User: The target is a DUF2513 domain-containing protein from Mediterraneibacter.

Target sequence: MKLNLNCIRDILLTLSEKLIPDESGYIVPLSPSEFSESELSQYEKNEVMYWIRKLMDEGIIIKGKKYVDSPLPLIKDISMAGYQFIEATEKPSAWNTIKPKLSEIAISSVTTLINAVISLTVS

Starting minibinder: SQQQEEEDVRRAEETFNDLVHQHNLDFMAWKSGKMSEADFKIAKAQYEEKVAAQRAKHLATKRAYQ

Here is the predicted structure of the unmutated complex.
Amino acid sequence: MKLNLNCIRDILLTLSEKLIPDESGYIVPLSPSEFSESELSQYEKNEVMYWIRKLMDEGIIIKGKKYVDSPLPLIKDISMAGYQFIEATEKPSAWNTIKPKLSEIAISSVTTLINAVISLTVS
Amino acid sequence: SQQQEEEDVRRAEETFNDLVHQHNLDFMAWKSGKMSEADFKIAKAQYEEKVAAQRAKHLATKRAYQ
Repeated sequence: MKLNLNCIRDILLTLSEKLIPDESGYIVPLSPSEFSESELSQYEKNEVMYWIRKLMDEGIIIKGKKYVDSPLPLIKDISMAGYQFIEATEKPSAWNTIKPKLSEIAISSVTTLINAVISLTVS
Repeated sequence: SQQQEEEDVRRAEETFNDLVHQHNLDFMAWKSGKMSEADFKIAKAQYEEKVAAQRAKHLATKRAYQ
């Protein structure tokens, strides 16, 4: 699977819109299958699930409980690094400036991508 | 007691997790053709009602321990 910068950004941006704390500060976890199919239908579901898994594996998405009859754990939260990435990329003009600079960097993981973006926006 | 408060919070979070999981199972059943859209809409409405009730209970529990 090739690194899909737009898909990864759209996952994190859309998650930040859905993971809203209530009055007690609690966030109800999300179903990855429903999220992938209902919120990111411009991408293939299996591709979105793949990037969610990678983001979970590297701690960018905070995984919740894993049930034996579900393909991924529930989505519990986004890490601080994930929120920093979101802040750096949420404006389309900022994202369009950042993407060409990323092509100059050897990016082998979602962690490397996230850290590269944060580094480019913090002087 | 602080132990009772911590147990109440854990039980509430466990209930949220189970509700979301059951909803995920219902969603997958609908999309795979094992559940009709009409039945899924009923199940989803019940899920939303249960989540709202659990949010209200969780908030009341937190306020009682302040």

Advisor: All structures and binding changes here come from a model's prediction and assessment of each variant's interface, not from measurement.

User: What does K31Y/R55N do to the binder?

Advisor: It makes a far poorer predicted binder. In the starting design, which remains the baseline, Lys31 on helix 1 forms a salt bridge with target Glu37, and Arg55 on helix 2 forms one with target Asp22. The mutant cannot be placed reliably, plausibly because both acidic residues lose their positive partners.

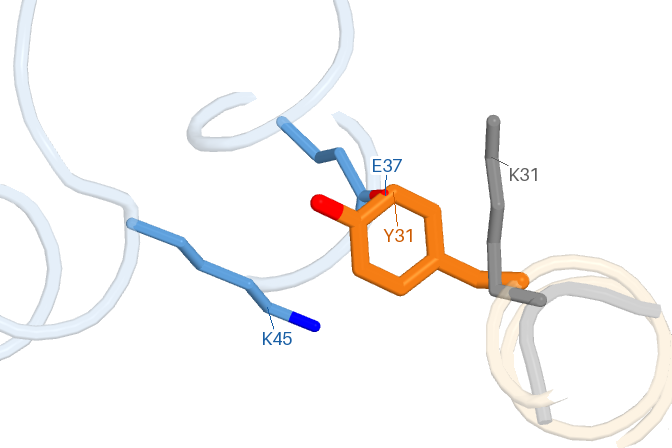
K31Y overlaid on the baseline pose near target Glu37 and Lys45, with the old side chain gray, the new one orange and target residues blue. Here and below, any dashes link polar atoms that lie close in one sampled model; only those that persist from model to model count as bonds in the text.

User: What about F27L?

Advisor: The calculation strongly disfavors it. Binder Phe27, on helix 1, lies against target Ser33, Glu34 and Glu37, and with leucine no dependable complex emerges. Leucine is still hydrophobic, so this helical patch may need the broad, flat face of the ring.

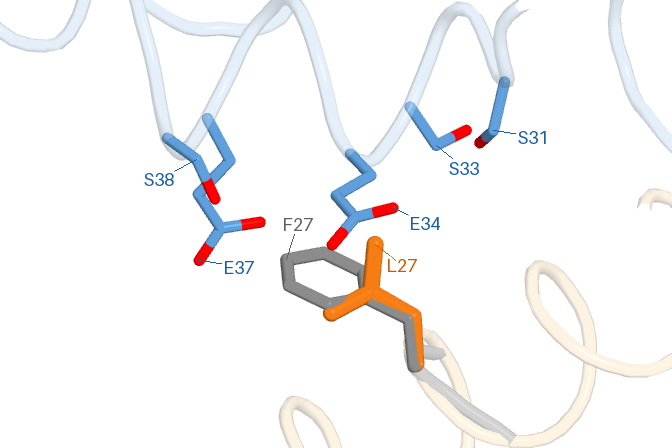
F27L overlaid on the baseline pose, beside target Ser33, Glu34 and Glu37.

User: How does L25R/R55F fare?

Advisor: It underperforms badly in silico. Binder Leu25, on helix 1, only grazes target Asp69, while Arg55 pairs with target Asp22. An arginine near Asp69 might seem attractive, but the mutant has no trustworthy pose to show such a pairing. Phenylalanine cannot form the Asp22 salt bridge, though either substitution could be responsible.

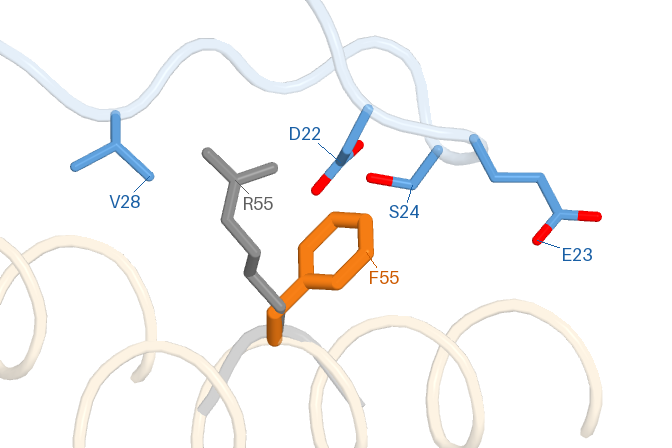
R55F superimposed on the baseline, near target Asp22, Glu23, Ser24 and Val28.

User: And F27L/K62M?

Advisor: This mutant is expected to be a much weaker binder, and its placement is uncertain. Binder Lys62, on helix 2, hardly reaches target Ser24. Since F27L is already damaging alone, the missing ring is a sufficient explanation, and methionine provides no rescue.

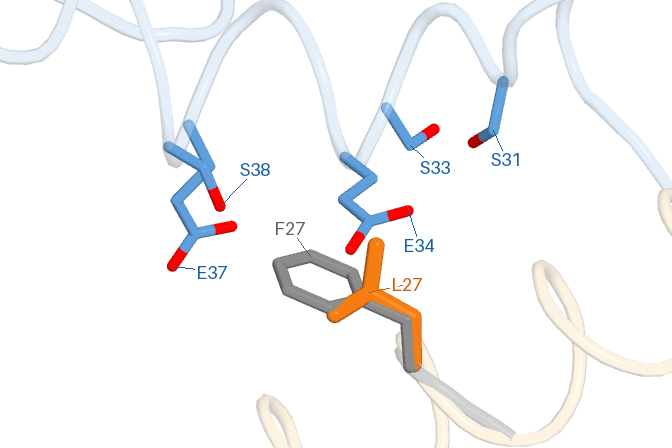
F27L set on the baseline pose, with target Ser31, Ser33, Glu34, Glu37 and Ser38.

User: What happens with D18N/H23Y?

Advisor: It is heavily disfavored by the calculation. On helix 1, binder Asp18 hydrogen-bonds to target Tyr67, and His23 both touches and hydrogen-bonds to target Glu34. The mutant finds no clear binding mode. The longer tyrosine may not fit the geometry Glu34 requires, but its effect cannot be separated from that of D18N.

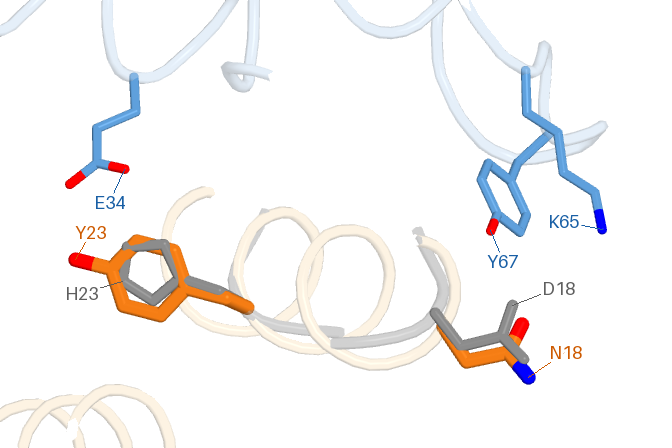
H23Y and D18N overlaid on the baseline, with target Glu34, Lys65 and Tyr67.

User: How about D18L/K31V?

Advisor: The result is a much poorer predicted binder, with no reliable pose. Leucine lacks the hydrogen-bonding side chain that Asp18 offers target Tyr67, and valine lacks the reach and charge that Lys31 offers target Glu37. Either loss could matter.

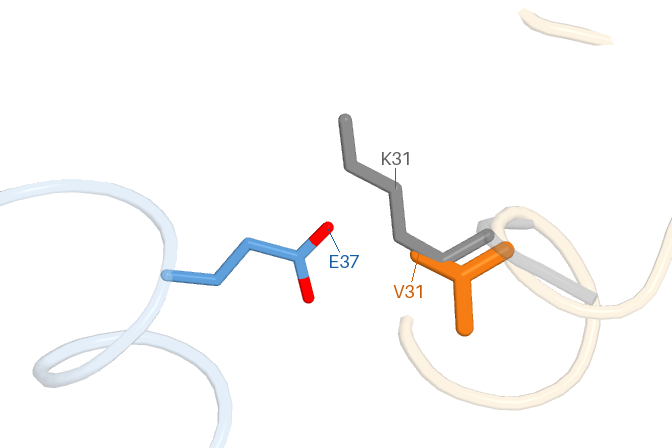
K31V placed on the baseline pose, next to target Glu37.

User: What does F27H give?

Advisor: It falls far below the baseline in silico. Binder Phe27's packing over target Ser33, Glu34 and Glu37 gives way to an unresolved complex. Histidine is flat and aromatic but smaller and more polar, which suggests that a ring alone is not enough.

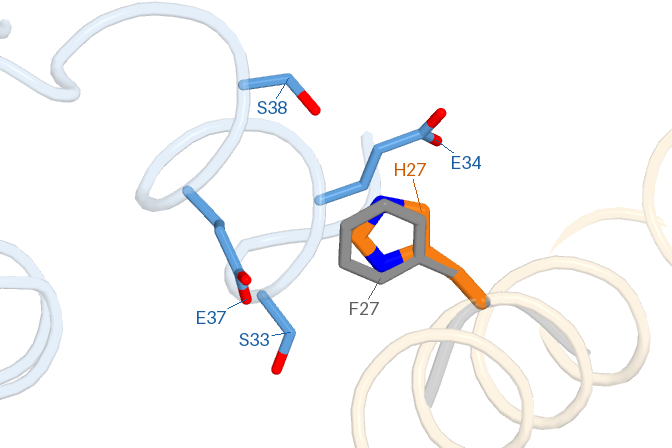
F27H superimposed on the baseline, beside target Ser33, Glu34, Glu37 and Ser38.

User: And N24L?

Advisor: This is expected to be a weaker binder. Asn24, on binder helix 1, hydrogen-bonds to target Ser31 and Ser70. The mutant adopts a different pose, in which Leu24 rests against target Ile118. A leucine side chain cannot bond to the serines, so the amide probably helps fix where the binder sits.

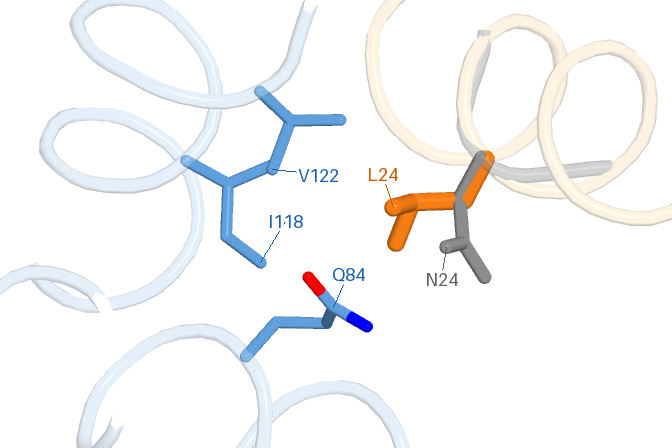
N24L with the old binder laid onto the new pose, near target Gln84, Ile118 and Val122.

User: How does L25I/R55K compare?

Advisor: It underperforms severely in silico, and the model cannot settle on a complex. Binder Leu25 only brushes target Asp69, and lysine keeps the charge that Arg55 presents to target Asp22. Lysine's shorter reach or isoleucine's lower helix propensity might matter, but the contacts do not explain so large a drop.

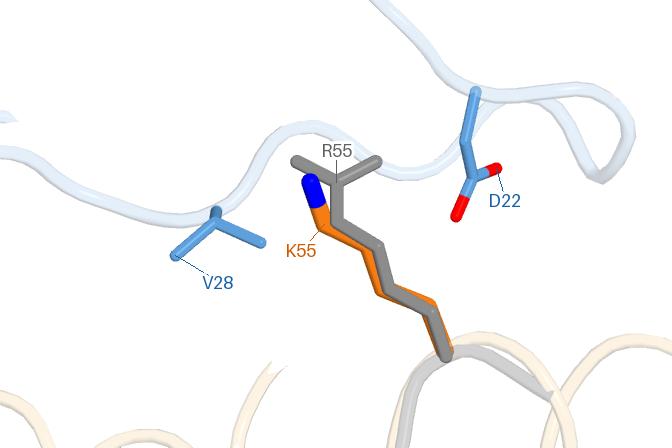
R55K overlaid on the baseline pose, with target Asp22 and Val28.

User: What comes of H21R/F27K?

Advisor: The calculation disfavors it by a wide margin. Binder His21, on helix 1, sits against target Tyr67 and hydrogen-bonds to Asp69 and Ser70, while binder Phe27 covers target Glu34 and Glu37. Despite those acidic neighbors, the positive replacements yield no credible pose. Shape may count for more than charge at one or both sites.

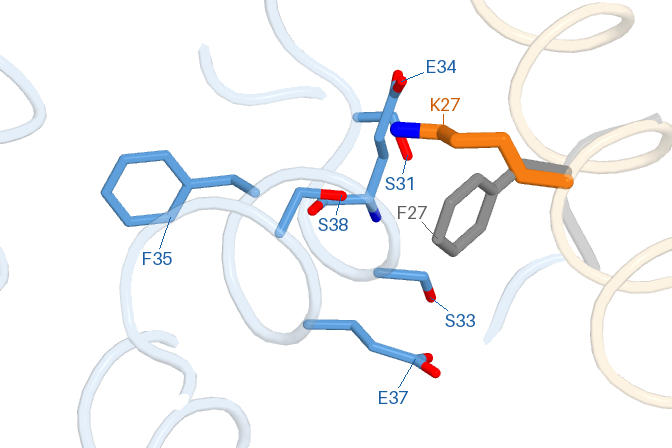
F27K set on the baseline pose, near target Ser33, Glu34, Phe35 and Glu37.

User: What about L25M/F27D?

Advisor: A far weaker binder is expected, with no well-defined placement. Aspartate removes the Phe27 ring and would put negative charge beside target Glu34 and Glu37. That seems a likelier cause than altering binder Leu25's marginal contact with target Asp69, though neither substitution is isolated.

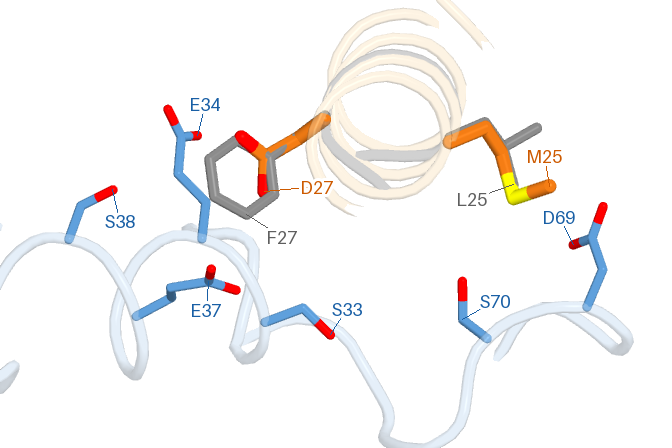
F27D and L25M overlaid on the baseline, with target Glu34, Glu37, Asp69 and Ser70.

User: And F16S/F27I?

Advisor: It is a far poorer predicted binder. Binder Phe16, on helix 1, nestles against target Tyr26 and Val28, and serine is probably too small and polar to cover them. Isoleucine also removes the ring facing target Ser33, Glu34 and Glu37. The mutant's pose is too uncertain to assign new contacts.

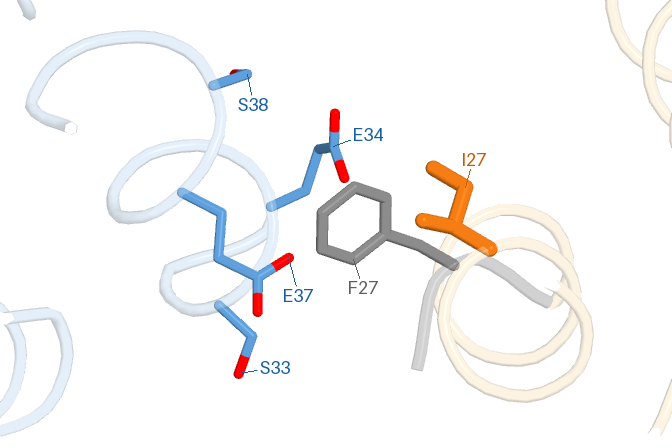
F27I with target Ser33, Glu34, Glu37 and Ser38.

User: How does E13Y fare?

Advisor: It outperforms the starting design in silico and becomes the baseline. Binder position 13, on helix 1, leans on target Tyr26 both before and after, and binder Asn24 gains contact with target Pro32. Tyrosine may pack better against the ring, or the benefit may come from removing a negative charge near an acidic loop.

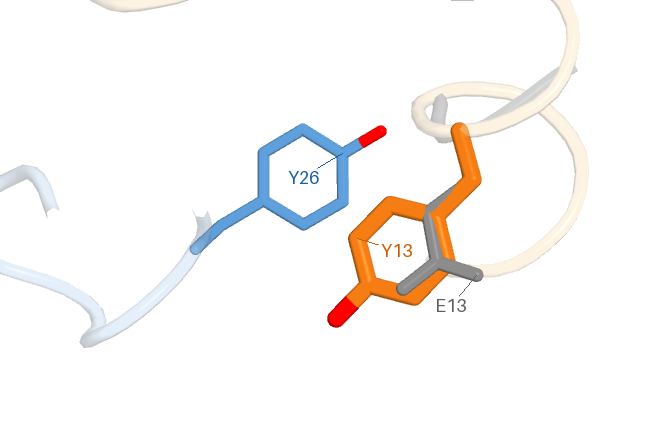
E13Y beside target Tyr26.

User: What does F27T/R55T do on that background?

Advisor: It is strongly disfavored by the calculation, and no convincing complex forms. Threonine probably covers little of the surface around target Glu34 that Phe27 occupies, and it cannot replace Arg55's salt bridge to target Asp22. Its branching also suits helices poorly.

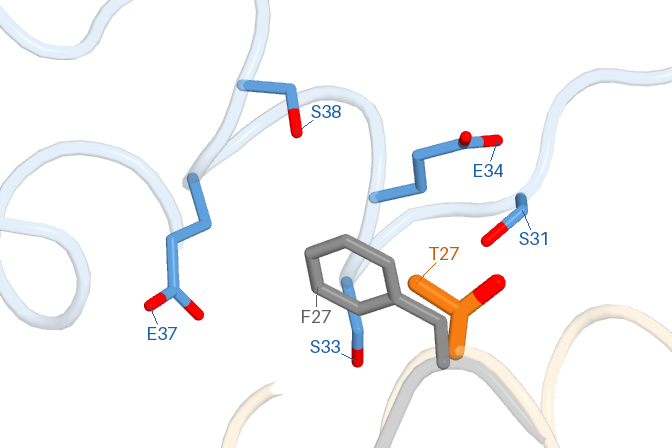
F27T superimposed on the baseline, near target Ser33, Glu34 and Glu37.

User: What about N17D?

Advisor: This mutant is expected to bind much more weakly. On binder helix 1, Asp17 keeps asparagine's backbone hydrogen bond to target Tyr67 and its packing against Leu74, while binder Asn24 loses contact with target Pro32. These small changes hardly explain the result. One possibility is the cost of partly burying a charge against leucine.

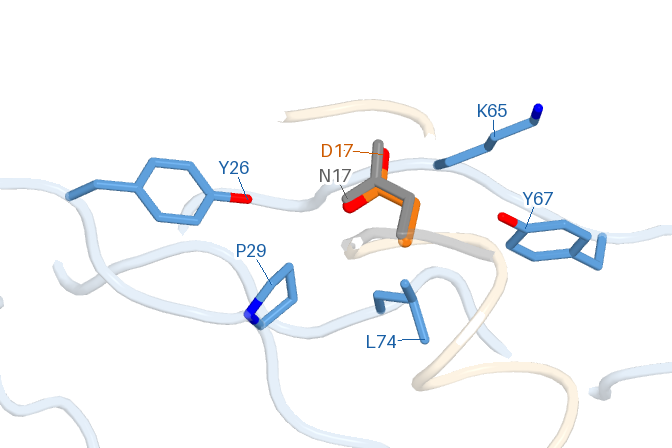
N17D among target Tyr26, Pro29, Lys65, Tyr67 and Leu74.

User: And Y13R/D18E?

Advisor: It is a better predicted binder, and both substitutions enter the baseline. Arg13 keeps the contact with target Tyr26, whereas Glu18 gives up Asp18's hydrogen bonds and only skims target Tyr67. Binder Arg63 regains a salt bridge to target Glu23 seen in the starting design. Arginine may suit an aromatic partner in acidic surroundings, but the gain belongs to the pair.

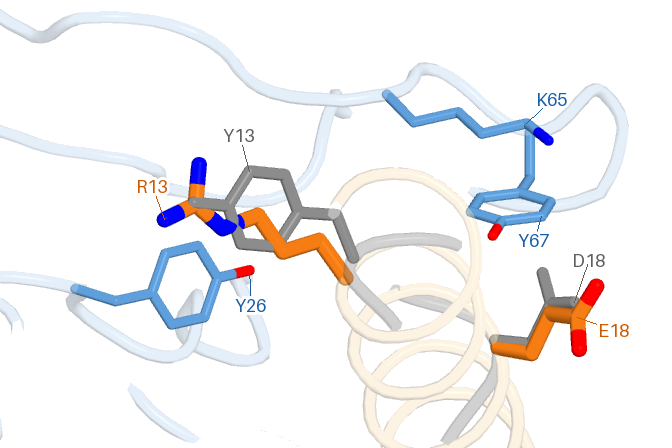
D18E and Y13R with target Tyr26, Lys65 and Tyr67.

User: What happens with R13E/N17D?

Advisor: It greatly underperforms the baseline in silico. Binder Arg13 and Asn17 touch target Tyr26 and Leu74 respectively, and with both made acidic the binder has no secure placement. This agrees with the single substitutions at these positions and suggests that negative charge is unwelcome there.

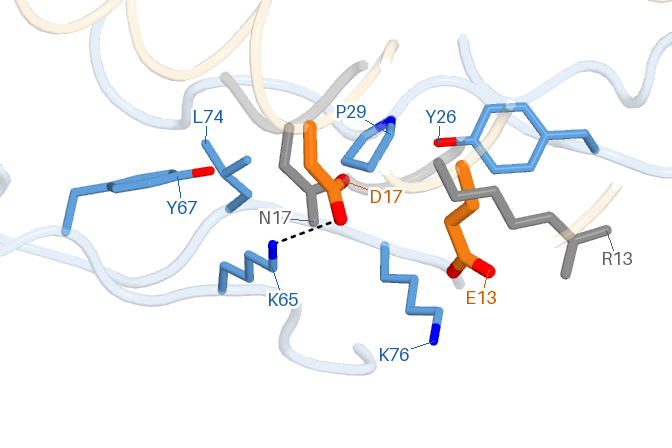
N17D and R13E near target Tyr26, Tyr67, Leu74 and Lys76.

User: How about A12D/R63K?

Advisor: The calculation favors it, so it becomes the baseline. Binder position 12, on helix 1, has no persistent target contact either way, and Lys63, on helix 2, loses arginine's salt bridge to target Glu23. Binder Asn17 also loses its backbone hydrogen bond to target Tyr67. Meanwhile, binder Arg55 recovers its salt bridge to target Asp22, and Leu59 its packing against target Ser24. A small shift in seating is possible, but the substituted residues' own contacts do not explain the gain.

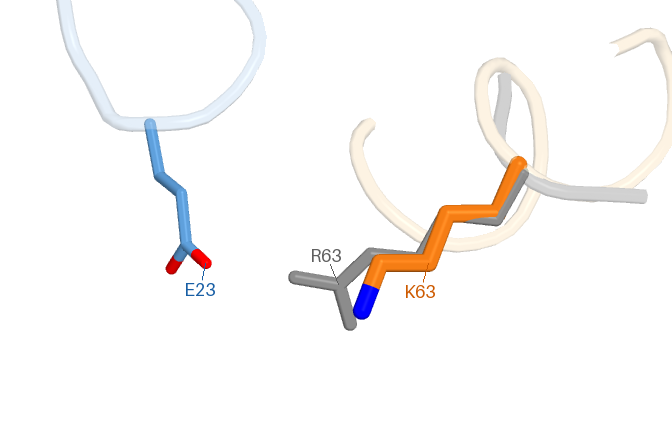
R63K with target Glu23.

User: Which design is best overall?

Advisor: The design carrying A12D/E13R/D18E/R63K relative to the start is a far better predicted binder than the original, and its interface is modelled with confidence.

Its sequence is: SQQQEEEDVRRDRETFNELVHQHNLDFMAWKSGKMSEADFKIAKAQYEEKVAAQRAKHLATKKAYQ

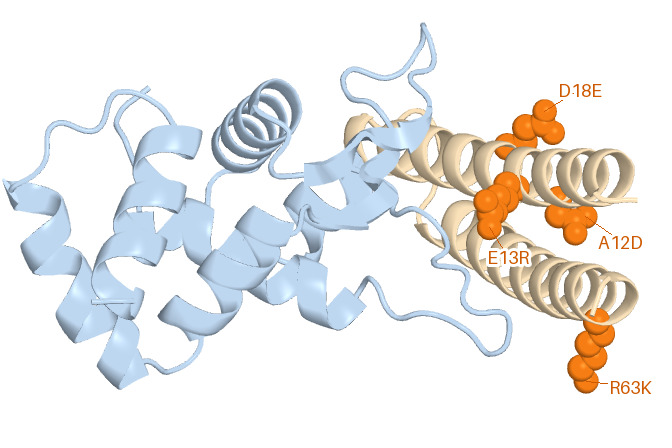
The whole final complex, with the target pale blue, the binder pale orange and side chains that differ from the start as orange spheres.

User: What does this target want from a binder?

Advisor: The predictions favor a helix 1 face that combines close packing with well-placed polar groups. The clearest preference is for phenylalanine at binder position 27, over target Ser33, Glu34 and Glu37, where neither leucine nor histidine substitutes. Binder Phe16 supplies hydrophobic packing against target Tyr26 and Val28, as does binder Val20 around target Pro29, Leu30 and Leu74, although no mutant tests that valine.

Neutral amides are favored at binder position 17, beside target Leu74, and at 24, which hydrogen-bonds to target Ser31, Ser33 and Ser70 in the final model. Binder His21 and His23 bond to target Asp69 and Glu34 respectively. Positive side chains meet the target's acids, with binder Lys31 against Glu37, Lys44 paired with Glu34 and Arg55 with Asp22. Support for these histidines and basic residues is less direct, since none is changed alone.

The room for improvement appears to lie around that core. At binder position 13, against target Tyr26, tyrosine is favored over glutamate, and arginine together with Glu18 does better still. The predictions argue against acids at 13 or 17, leucine at 24, and any of the tried replacements for Phe27, and they suggest caution with Arg55, since every mutant altering it is strongly disfavored.